Reshaping a nanobody interface against a nucleoside phosphorylase

Target, pyrimidine/purine nucleoside phosphorylase from Yersiniaceae: MLKVNEYFAGKVKSIGFDSSSIGLTSVGVMEEGEYTFSSAQPEEMTVITGALKVLLPGAPDWQVFMPSEKFFVPGHSEFNLLYAVI

Starting nanobody (VHH): QVQLQESGGGSVQAGGSLTLSCAASGYTFKLDVMGWFRQAPGKENEGVAAINTGTGRATYADSVKGRFTISRDNAKDTVYLRMNSLKPEDTAIYYCASVRLDEVRREPYYYWGQGTQVTVSS

Here is the predicted structure of the unmutated complex.
Amino acid sequence: MLKVNEYFAGKVKSIGFDSSSIGLTSVGVMEEGEYTFSSAQPEEMTVITGALKVLLPGAPDWQVFMPSEKFFVPGHSEFNLLYAVI
Amino acid sequence: QVQLQESGGGSVQAGGSLTLSCAASGYTFKLDVMGWFRQAPGKENEGVAAINTGTGRATYADSVKGRFTISRDNAKDTVYLRMNSLKPEDTAIYYCASVRLDEVRREPYYYWGQGTQVTVSS
Repeated sequence: MLKVNEYFAGKVKSIGFDSSSIGLTSVGVMEEGEYTFSSAQPEEMTVITGALKVLLPGAPDWQVFMPSEKFFVPGHSEFNLLYAVI
Repeated sequence: QVQLQESGGGSVQAGGSLTLSCAASGYTFKLDVMGWFRQAPGKENEGVAAINTGTGRATYADSVKGRFTISRDNAKDTVYLRMNSLKPEDTAIYYCASVRLDEVRREPYYYWGQGTQVTVSS
């Protein structure tokens, strides 16, 4: 079942679904800019296009992720990110 | 002021190879992503390849995968685009580009080179 979500006054949109290979997941799009995301459950984030610079919970510094790179977000957390269309 | 200087463009026959270079200079902050765009006559800009300057991981347009390789000199702010098995459709002006994701201002900043011509004849 597809679940459509919208965040940040429409600047971020996602479609949630259940994948046979990876379980419950979503695909999202966002405009360039800065965001503070929150997550109720542990998530693995994979960049498909553009670049993210992320300050993860407990991390000493920001990290940059490009397409095919991934990072883990703990549950019940907030994290900051910057997104650029490259 | 950030400057991106391209070199290595020129003319080559189909099947040939060229390597483009892009040297970044002008200040002491980190560019987060560096890469290449191209513009062929009568066409829109197309992203070609990009590299994460921190991890060295690269991404490519489908049209160049397996033929082009982007790399970075860790000791210098220089990126390279090695272009093999060149085709006439690779003819374009190639632009070096970079982005800094600025943590203080919370904004991306883009920098562009002047372009270098690559011509592939059949």

The site consists of strands and adjoining loops of the target. It offers nonpolar surface at Ala51, Trp62, Val64, Met66, Leu82, Ala84 and Ile86, along with the charges of Lys53, Glu32, Glu34 and Glu69. The starting binder meets it with all three CDRs: its Asp32 and Glu103 form salt bridges with target Lys53, its Arg57 with Glu69, and its Arg106 with Glu34. Numbering is sequential along each chain, not by an antibody scheme.

Every structure here, and every gain, loss or tie, is computed rather than measured. Each step makes substitutions in the binder on top of the incumbent, the best design so far.

Step 1. Compared with the starting design, p.Pro108Tyr gives about the same predicted binding. In CDR3, Pro108 rests against target Ala84, and tyrosine keeps that contact while packing against and hydrogen bonding to target Glu32. Meanwhile, binder Glu103 loses its packing on target Lys53 and moves away from the like charge of Asp61. Gains and losses may cancel, and the starting design remains the incumbent.

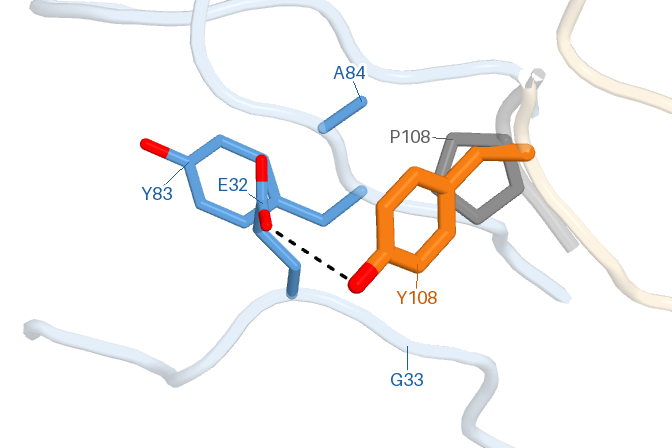
The p.Pro108Tyr substitution beside target Glu32, Gly33, Tyr83 and Ala84, with the old side chain gray, the new one orange and the target's residues blue. Dashes in these pictures mark polar contacts in a single prediction; only those that persist from model to model count as bonds in the text.

Step 2. The combination p.Asn52Ser/p.Leu101Phe/p.Glu103Thr improves predicted binding. In CDR2, Ser52 stays against target Met66 but gives up asparagine's hydrogen bonds to Glu69 and the Val64 backbone. In CDR3, Phe101 covers target Ala51, Lys53, Leu82 and Ala84 as leucine did and also reaches Tyr83, though the backbone hydrogen bond to Lys53 goes. Thr103 still lies against target Lys53 and Trp62, shedding both a salt bridge to Lys53 and an unfavorable approach to Asp61. Fuller packing and less repulsion could outweigh the lost polar bonds, but no single substitution can take the credit. All three are carried forward.

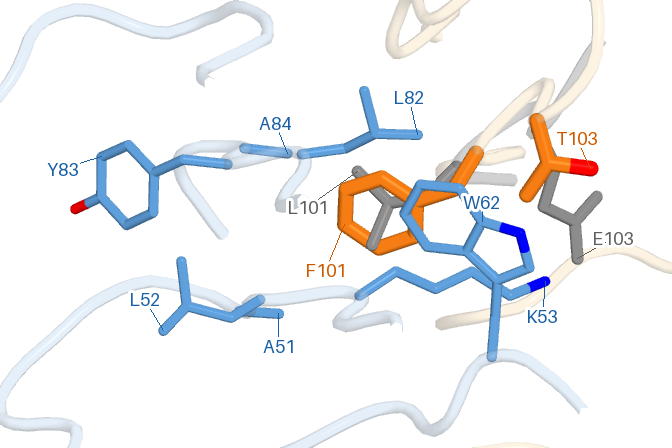
The p.Leu101Phe/p.Glu103Thr substitutions among target Ala51, Lys53, Trp62, Leu82, Tyr83 and Ala84.

Step 3. The pair p.Ile51Val/p.Val99Thr is expected to weaken binding. Binder position 51, in CDR2, hardly reaches target Met66 with either side chain. In CDR3, Val99 packs against target Ala84, whereas threonine only grazes Ala84, Val85 and Ile86. A hydroxyl in place of a methyl probably suits this nonpolar patch poorly, although the change at 51 may contribute. The incumbent stands.

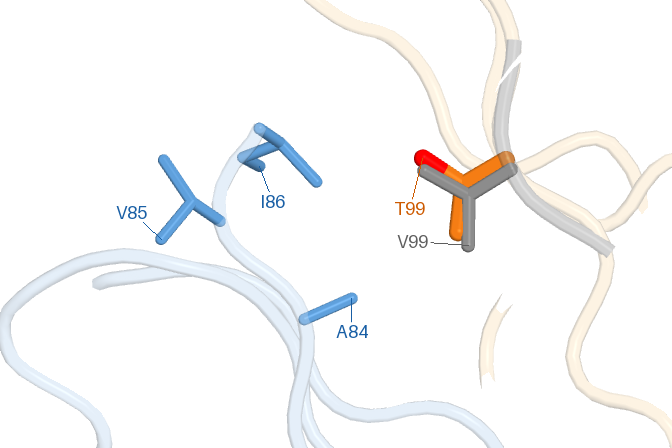
The p.Val99Thr substitution near target Ala84, Val85 and Ile86.

Step 4. Variant p.Asp102Tyr is predicted to be strongly affinity-lowering. This CDR3 position only brushes target Leu82, before and after, so the contacts do not explain the loss. Aspartate may help shape the loop, but that is conjecture. The binder keeps Asp102.

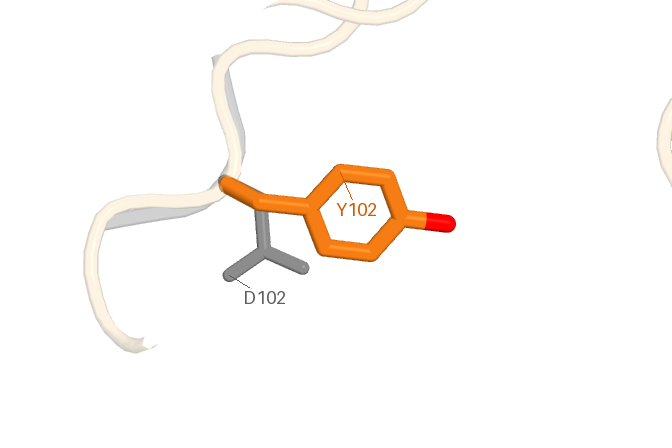
The p.Asp102Tyr substitution, with no target residue close enough to be drawn.

Step 5. Relative to the incumbent, p.Arg57Thr produces roughly equivalent predicted binding. In the incumbent's model, this CDR2 arginine lies against target Met66 and Glu69. Threonine keeps both contacts and hydrogen bonds to Glu69, suggesting that a short polar side chain can serve here without a positive charge. With no clear gain, Arg57 stays.

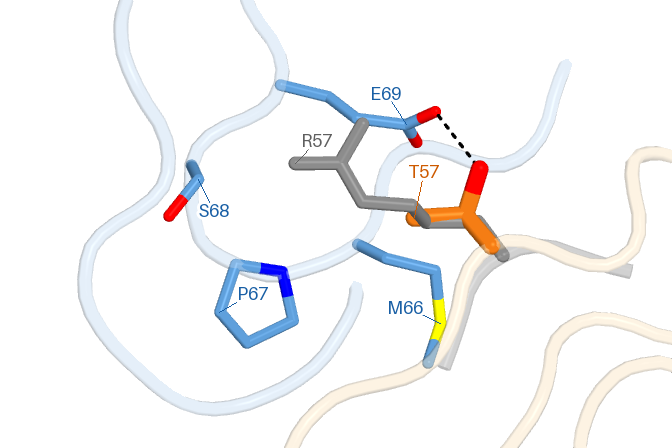
The p.Arg57Thr substitution beside target Met66, Pro67, Ser68 and Glu69.

Step 6. The substitution p.Pro108Leu improves modelled binding. The incumbent's proline only skims target Gly33, Tyr83 and Ala84, while leucine packs against all of them. Glycine and alanine leave room for a neighbor, and a longer, branched hydrocarbon seems to fill it well. Because this substitution is made alone, the gain belongs to it, and Leu108 joins the incumbent.

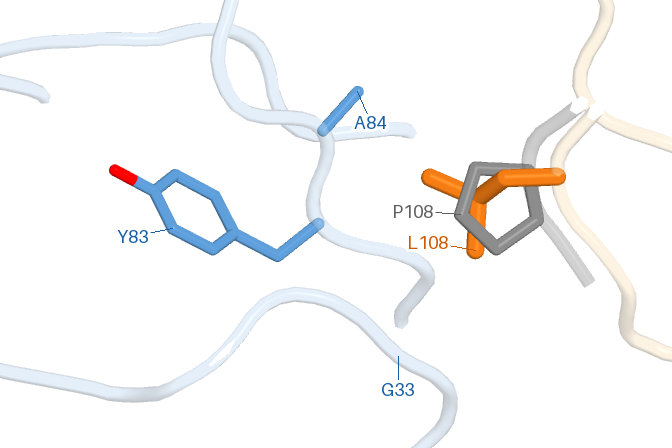
The p.Pro108Leu substitution beside target Gly33, Tyr83 and Ala84.

Step 7. The combination p.Asp32Asn/p.Asp102Glu/p.Arg106Gly is expected to weaken binding. In CDR1, neutral Asn32 loses aspartate's salt bridge to target Lys53 and its packing on Val64. In CDR3, glycine gives up Arg106's salt bridge to target Glu34 and its packing against Glu34, Trp62 and Asn80. Binder position 102 remains at the fringe of target Leu82. The lost charge pairs are a likely cause, though their shares cannot be separated, and the variant is set aside.

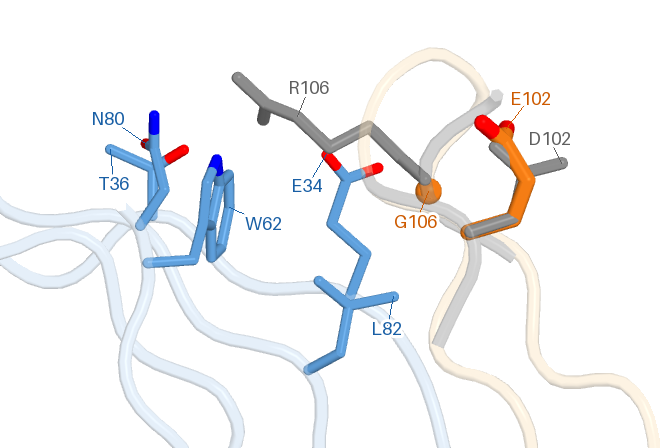
The p.Asp102Glu/p.Arg106Gly substitutions, with target Glu34, Thr36, Trp62, Asn80 and Leu82.

Step 8. Variant p.Leu108Tyr is computed to be affinity-lowering. Tyrosine again hydrogen bonds to target Glu32 and touches Gly33 and Ala84, but it loses leucine's contact with Tyr83. Binder Val99 also comes away from target Ala84 and Ile86. As in step 1, the added hydrogen bond brings no net benefit, perhaps because the ring disturbs nearby packing. Leu108 is retained.

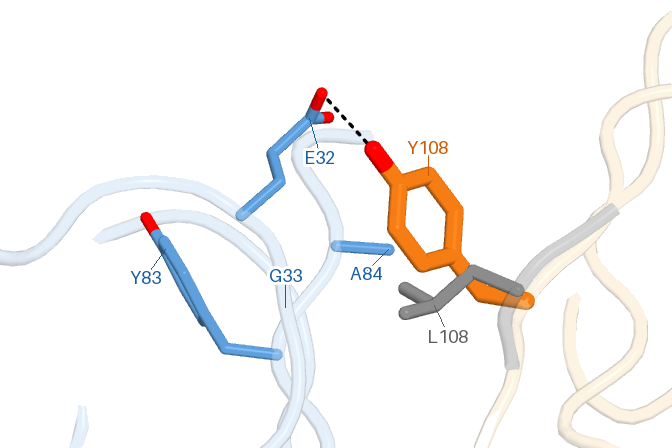
The p.Leu108Tyr substitution beside target Glu32, Gly33, Tyr83 and Ala84.

Step 9. Against the incumbent, p.Ser98Arg/p.Thr103Ala/p.Leu108Tyr produces much looser predicted binding. The variant cannot be placed reliably on the target, so its contacts are unknown. Arginine adds bulk and charge where Ser98 scarcely meets target Ile86, and alanine shortens the side chain lying against target Lys53 and Trp62. Either could compound the penalty already seen for Tyr108. None is kept.

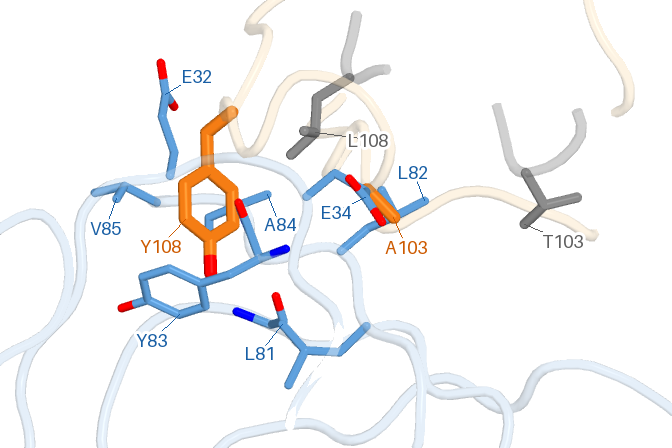
The p.Thr103Ala/p.Leu108Tyr substitutions laid onto the earlier design's pose, with target Glu32, Glu34, Leu82, Tyr83 and Ala84.

Step 10. The pair p.Ser52Arg/p.Phe101Ala sharply weakens predicted binding, and no dependable model of the complex emerges. Alanine removes the ring that spans target Ala51, Lys53, Leu82 and Ala84, while arginine puts a long, charged side chain where a small serine meets target Met66. A gap in one place and crowding in another are both plausible. The incumbent is unchanged.

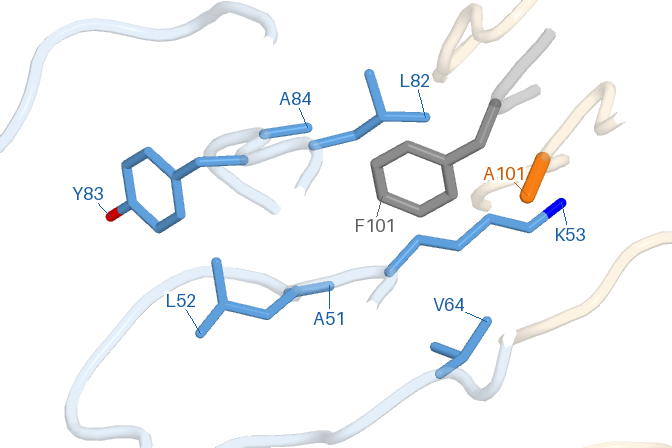
The p.Phe101Ala substitution facing target Ala51, Lys53, Val64, Leu82 and Ala84.

Step 11. The pair p.Leu108Ile/p.Tyr110Met is expected to leave binding about as it is. Ile108 keeps target Gly33 and Tyr83 and trades Ala84 for Leu82. Near the end of CDR3, Tyr110 packs on target Glu32 and Ala84 and hydrogen bonds to Glu32 and the Val85 backbone; methionine gives all this up and lies against Ile86. Those hydrogen bonds thus appear dispensable in this pairing, possibly because nonpolar contact replaces them. The incumbent stays.

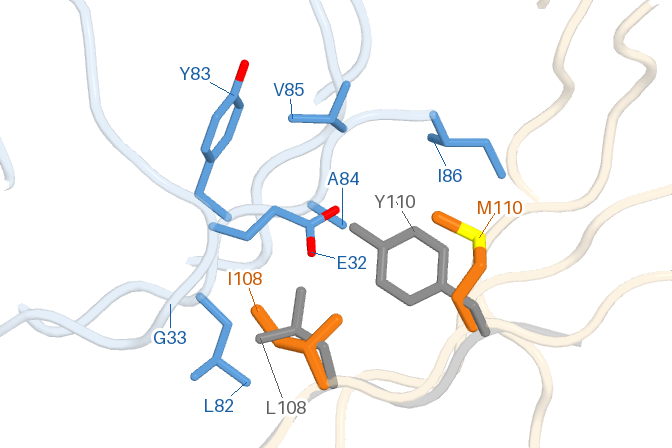
The p.Leu108Ile/p.Tyr110Met substitutions along target Glu32, Gly33, Leu82, Tyr83, Ala84 and Ile86.

Step 12. Variant p.Val33His/p.Phe101Trp/p.Arg106Gly is predicted to be strongly affinity-lowering, with its position on the target left uncertain. Histidine brings a polar ring to the CDR1 position that touches target Met66 and Ile86. Tryptophan may be too large for the space Phe101 occupies, and glycine again removes the partner of target Glu34. Any of these could be responsible, and none is carried forward.

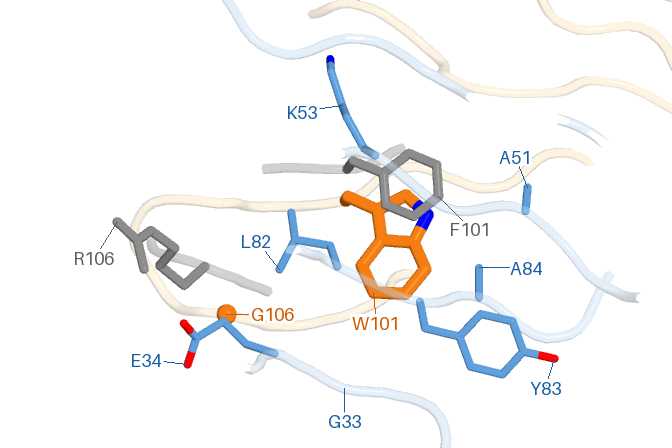
The p.Phe101Trp/p.Arg106Gly substitutions laid onto the earlier design's pose, with target Glu34, Ala51, Lys53, Leu82 and Ala84.

Step 13. Compared with the incumbent, p.Ser52Val/p.Arg106Glu/p.Tyr110Phe gives far looser predicted binding and no trustworthy bound arrangement. Glutamate at 106 would face target Glu34, turning attraction into repulsion, which makes it a natural suspect. However, valine also changes the side chain against target Met66, and phenylalanine lacks Tyr110's hydrogen-bonding hydroxyl. The variant is dropped.

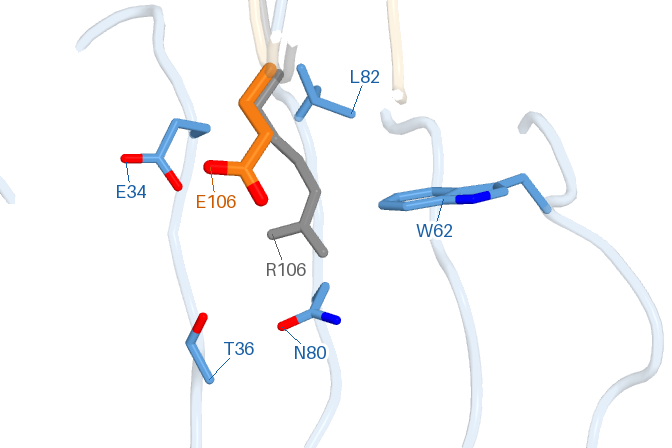
The p.Arg106Glu substitution near target Glu34, Thr36, Trp62, Asn80 and Leu82.

Step 14. The combination p.Ser98Glu/p.Phe101Gln/p.Leu108Tyr greatly weakens modelled binding. The complex is too uncertain for new contacts to be read. Glutamate places a charge near target Ile86, glutamine offers a polar amide to the largely nonpolar surface under Phe101, and Tyr108 is already unfavorable alone. The result fits a preference for nonpolar packing here without isolating a cause, and the incumbent holds.

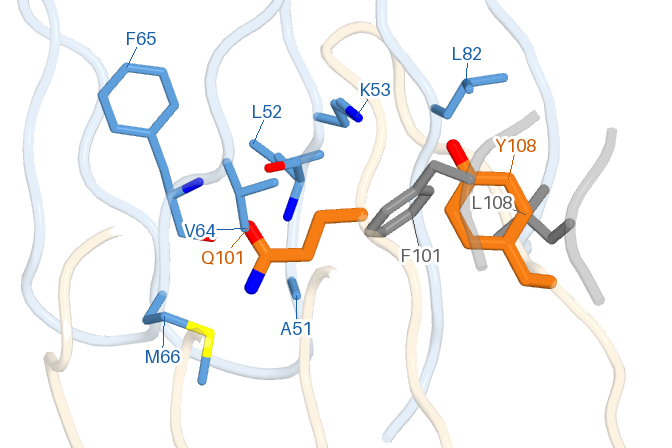
The p.Phe101Gln/p.Leu108Tyr substitutions laid onto the earlier design's pose, with target Ala51, Lys53, Val64, Met66 and Leu82.

Step 15. The pair p.Asp32Tyr/p.Tyr110Arg is expected to weaken binding severely. Tyrosine at binder position 32 cannot keep the salt bridge to target Lys53 and needs more room beside Val64. Arginine at 110 could in principle pair with target Glu32, but no reliable complex is obtained to show whether it does. Neither substitution is adopted.

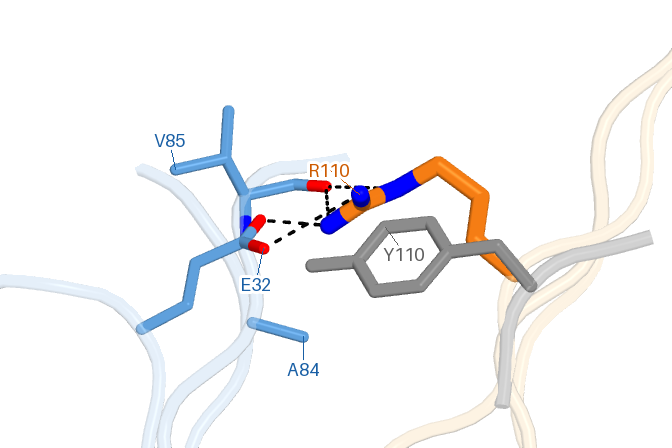
The p.Tyr110Arg substitution near target Glu32, Ala84 and Val85.

Step 16. Variant p.Thr103Ile/p.Tyr110Ile is computed to be affinity-lowering. Ile103 meets target Lys53 and Trp62 just as threonine does. Ile110 loses tyrosine's hydrogen bonds and packing, making only glancing contact with target Glu32 and Val85. Unlike methionine in step 11, it finds no replacement contact on Ile86, which may explain the difference, though an effect at 103 remains possible. The incumbent is kept.

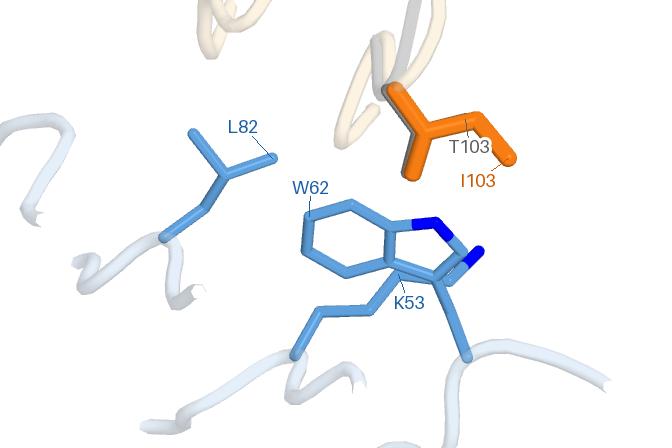
The p.Thr103Ile substitution beside target Lys53, Trp62 and Leu82.

Step 17. Relative to the incumbent, p.Ala50Tyr/p.Val99Leu produces tighter predicted binding. In CDR2, Ala50 hardly reaches target Met66, whereas tyrosine packs against both Met66 and Ile86, contacts that binder Val33 now gives up. Leu99 keeps valine's contacts with target Ala84 and Ile86 using a larger side chain. Elsewhere, binder Arg106 gains target Leu82, Leu108 gains Glu32, and Tyr110 leaves Ala84 and hydrogen bonds to the Ile86 backbone. Better coverage of the nonpolar surface probably explains the joint gain, and both substitutions enter the incumbent.

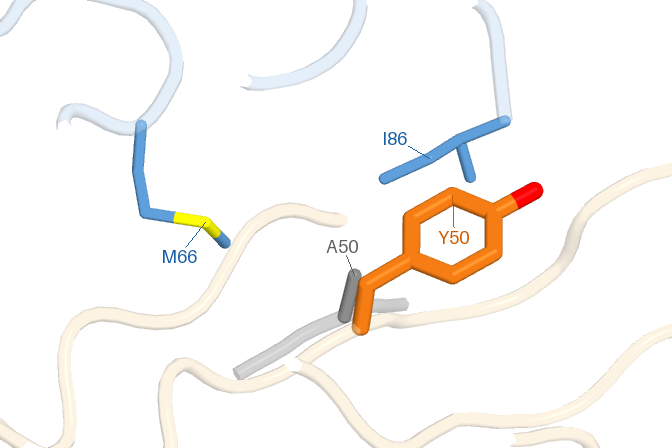
The p.Ala50Tyr substitution beside target Met66 and Ile86.

Step 18. The pair p.Tyr50Trp/p.Tyr110His has little effect on predicted binding. Trp50 keeps target Ile86 but leaves Met66, which binder Val33 touches again. His110 preserves the packing and hydrogen bond with target Glu32 but loses the bond to the Ile86 backbone. Binder Phe37 and Leu99 also part from Ile86, while Phe101 reaches target Tyr83. The alternative rings seem tolerated together without offering an advantage, so both tyrosines stay.

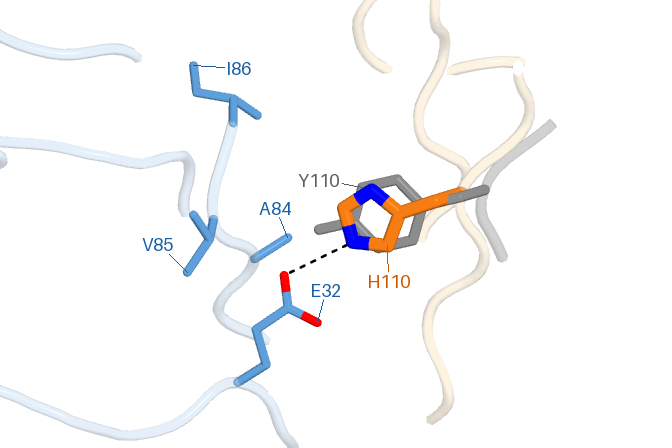
The p.Tyr110His substitution near target Glu32, Ala84, Val85 and Ile86.

The best design overall is the incumbent from step 17, carrying p.Ala50Tyr/p.Asn52Ser/p.Val99Leu/p.Leu101Phe/p.Glu103Thr/p.Pro108Leu. It is predicted to bind far better than the starting design, and its interface is modelled with confidence.

Final nanobody: QVQLQESGGGSVQAGGSLTLSCAASGYTFKLDVMGWFRQAPGKENEGVAYISTGTGRATYADSVKGRFTISRDNAKDTVYLRMNSLKPEDTAIYYCASLRFDTVRRELYYYWGQGTQVTVSS

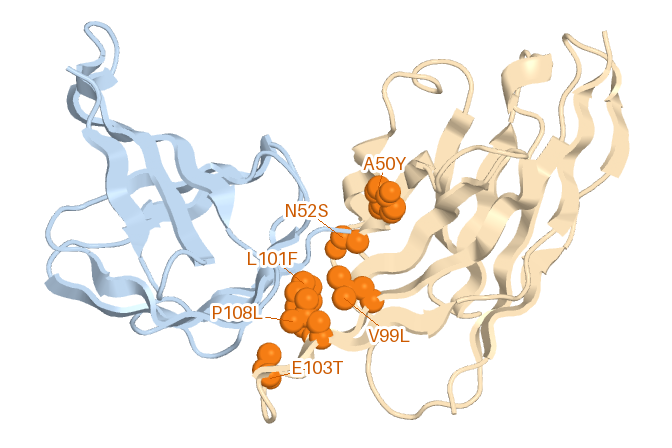
The whole final complex, with the target pale blue, the binder pale orange and the side chains that differ from the start shown as orange spheres.

Against this target, the predictions favor well-fitted nonpolar packing supported by charge pairs. Binder Phe101 covers target Ala51, Leu52, Lys53, Val64, Leu82 and Ala84. An aliphatic side chain at 108 lies over target Gly33 and Leu82, with leucine the one substitution shown to help on its own. Leu99 meets target Ala84 and Ile86, and an aromatic ring at 50 reaches Ile86, assisted by framework Phe37. Small polar residues suit binder position 52, against target Met66, and 103, against Lys53 and Trp62.

The predictions also favor keeping binder Asp32 opposite target Lys53 and Arg106 opposite Glu34, although these were only ever replaced alongside other changes. There is more latitude at 57, where arginine or threonine engages target Glu69, and at 110, where tyrosine, histidine or methionine can maintain contact with the target.

The clearest things to avoid are tyrosine at binder position 102 and tyrosine in place of Leu108. Evidence from combined substitutions also argues against small, polar or oversized replacements for Phe101, charged residues at 98, threonine at 99, isoleucine at 110, and removing or reversing the charge at 106.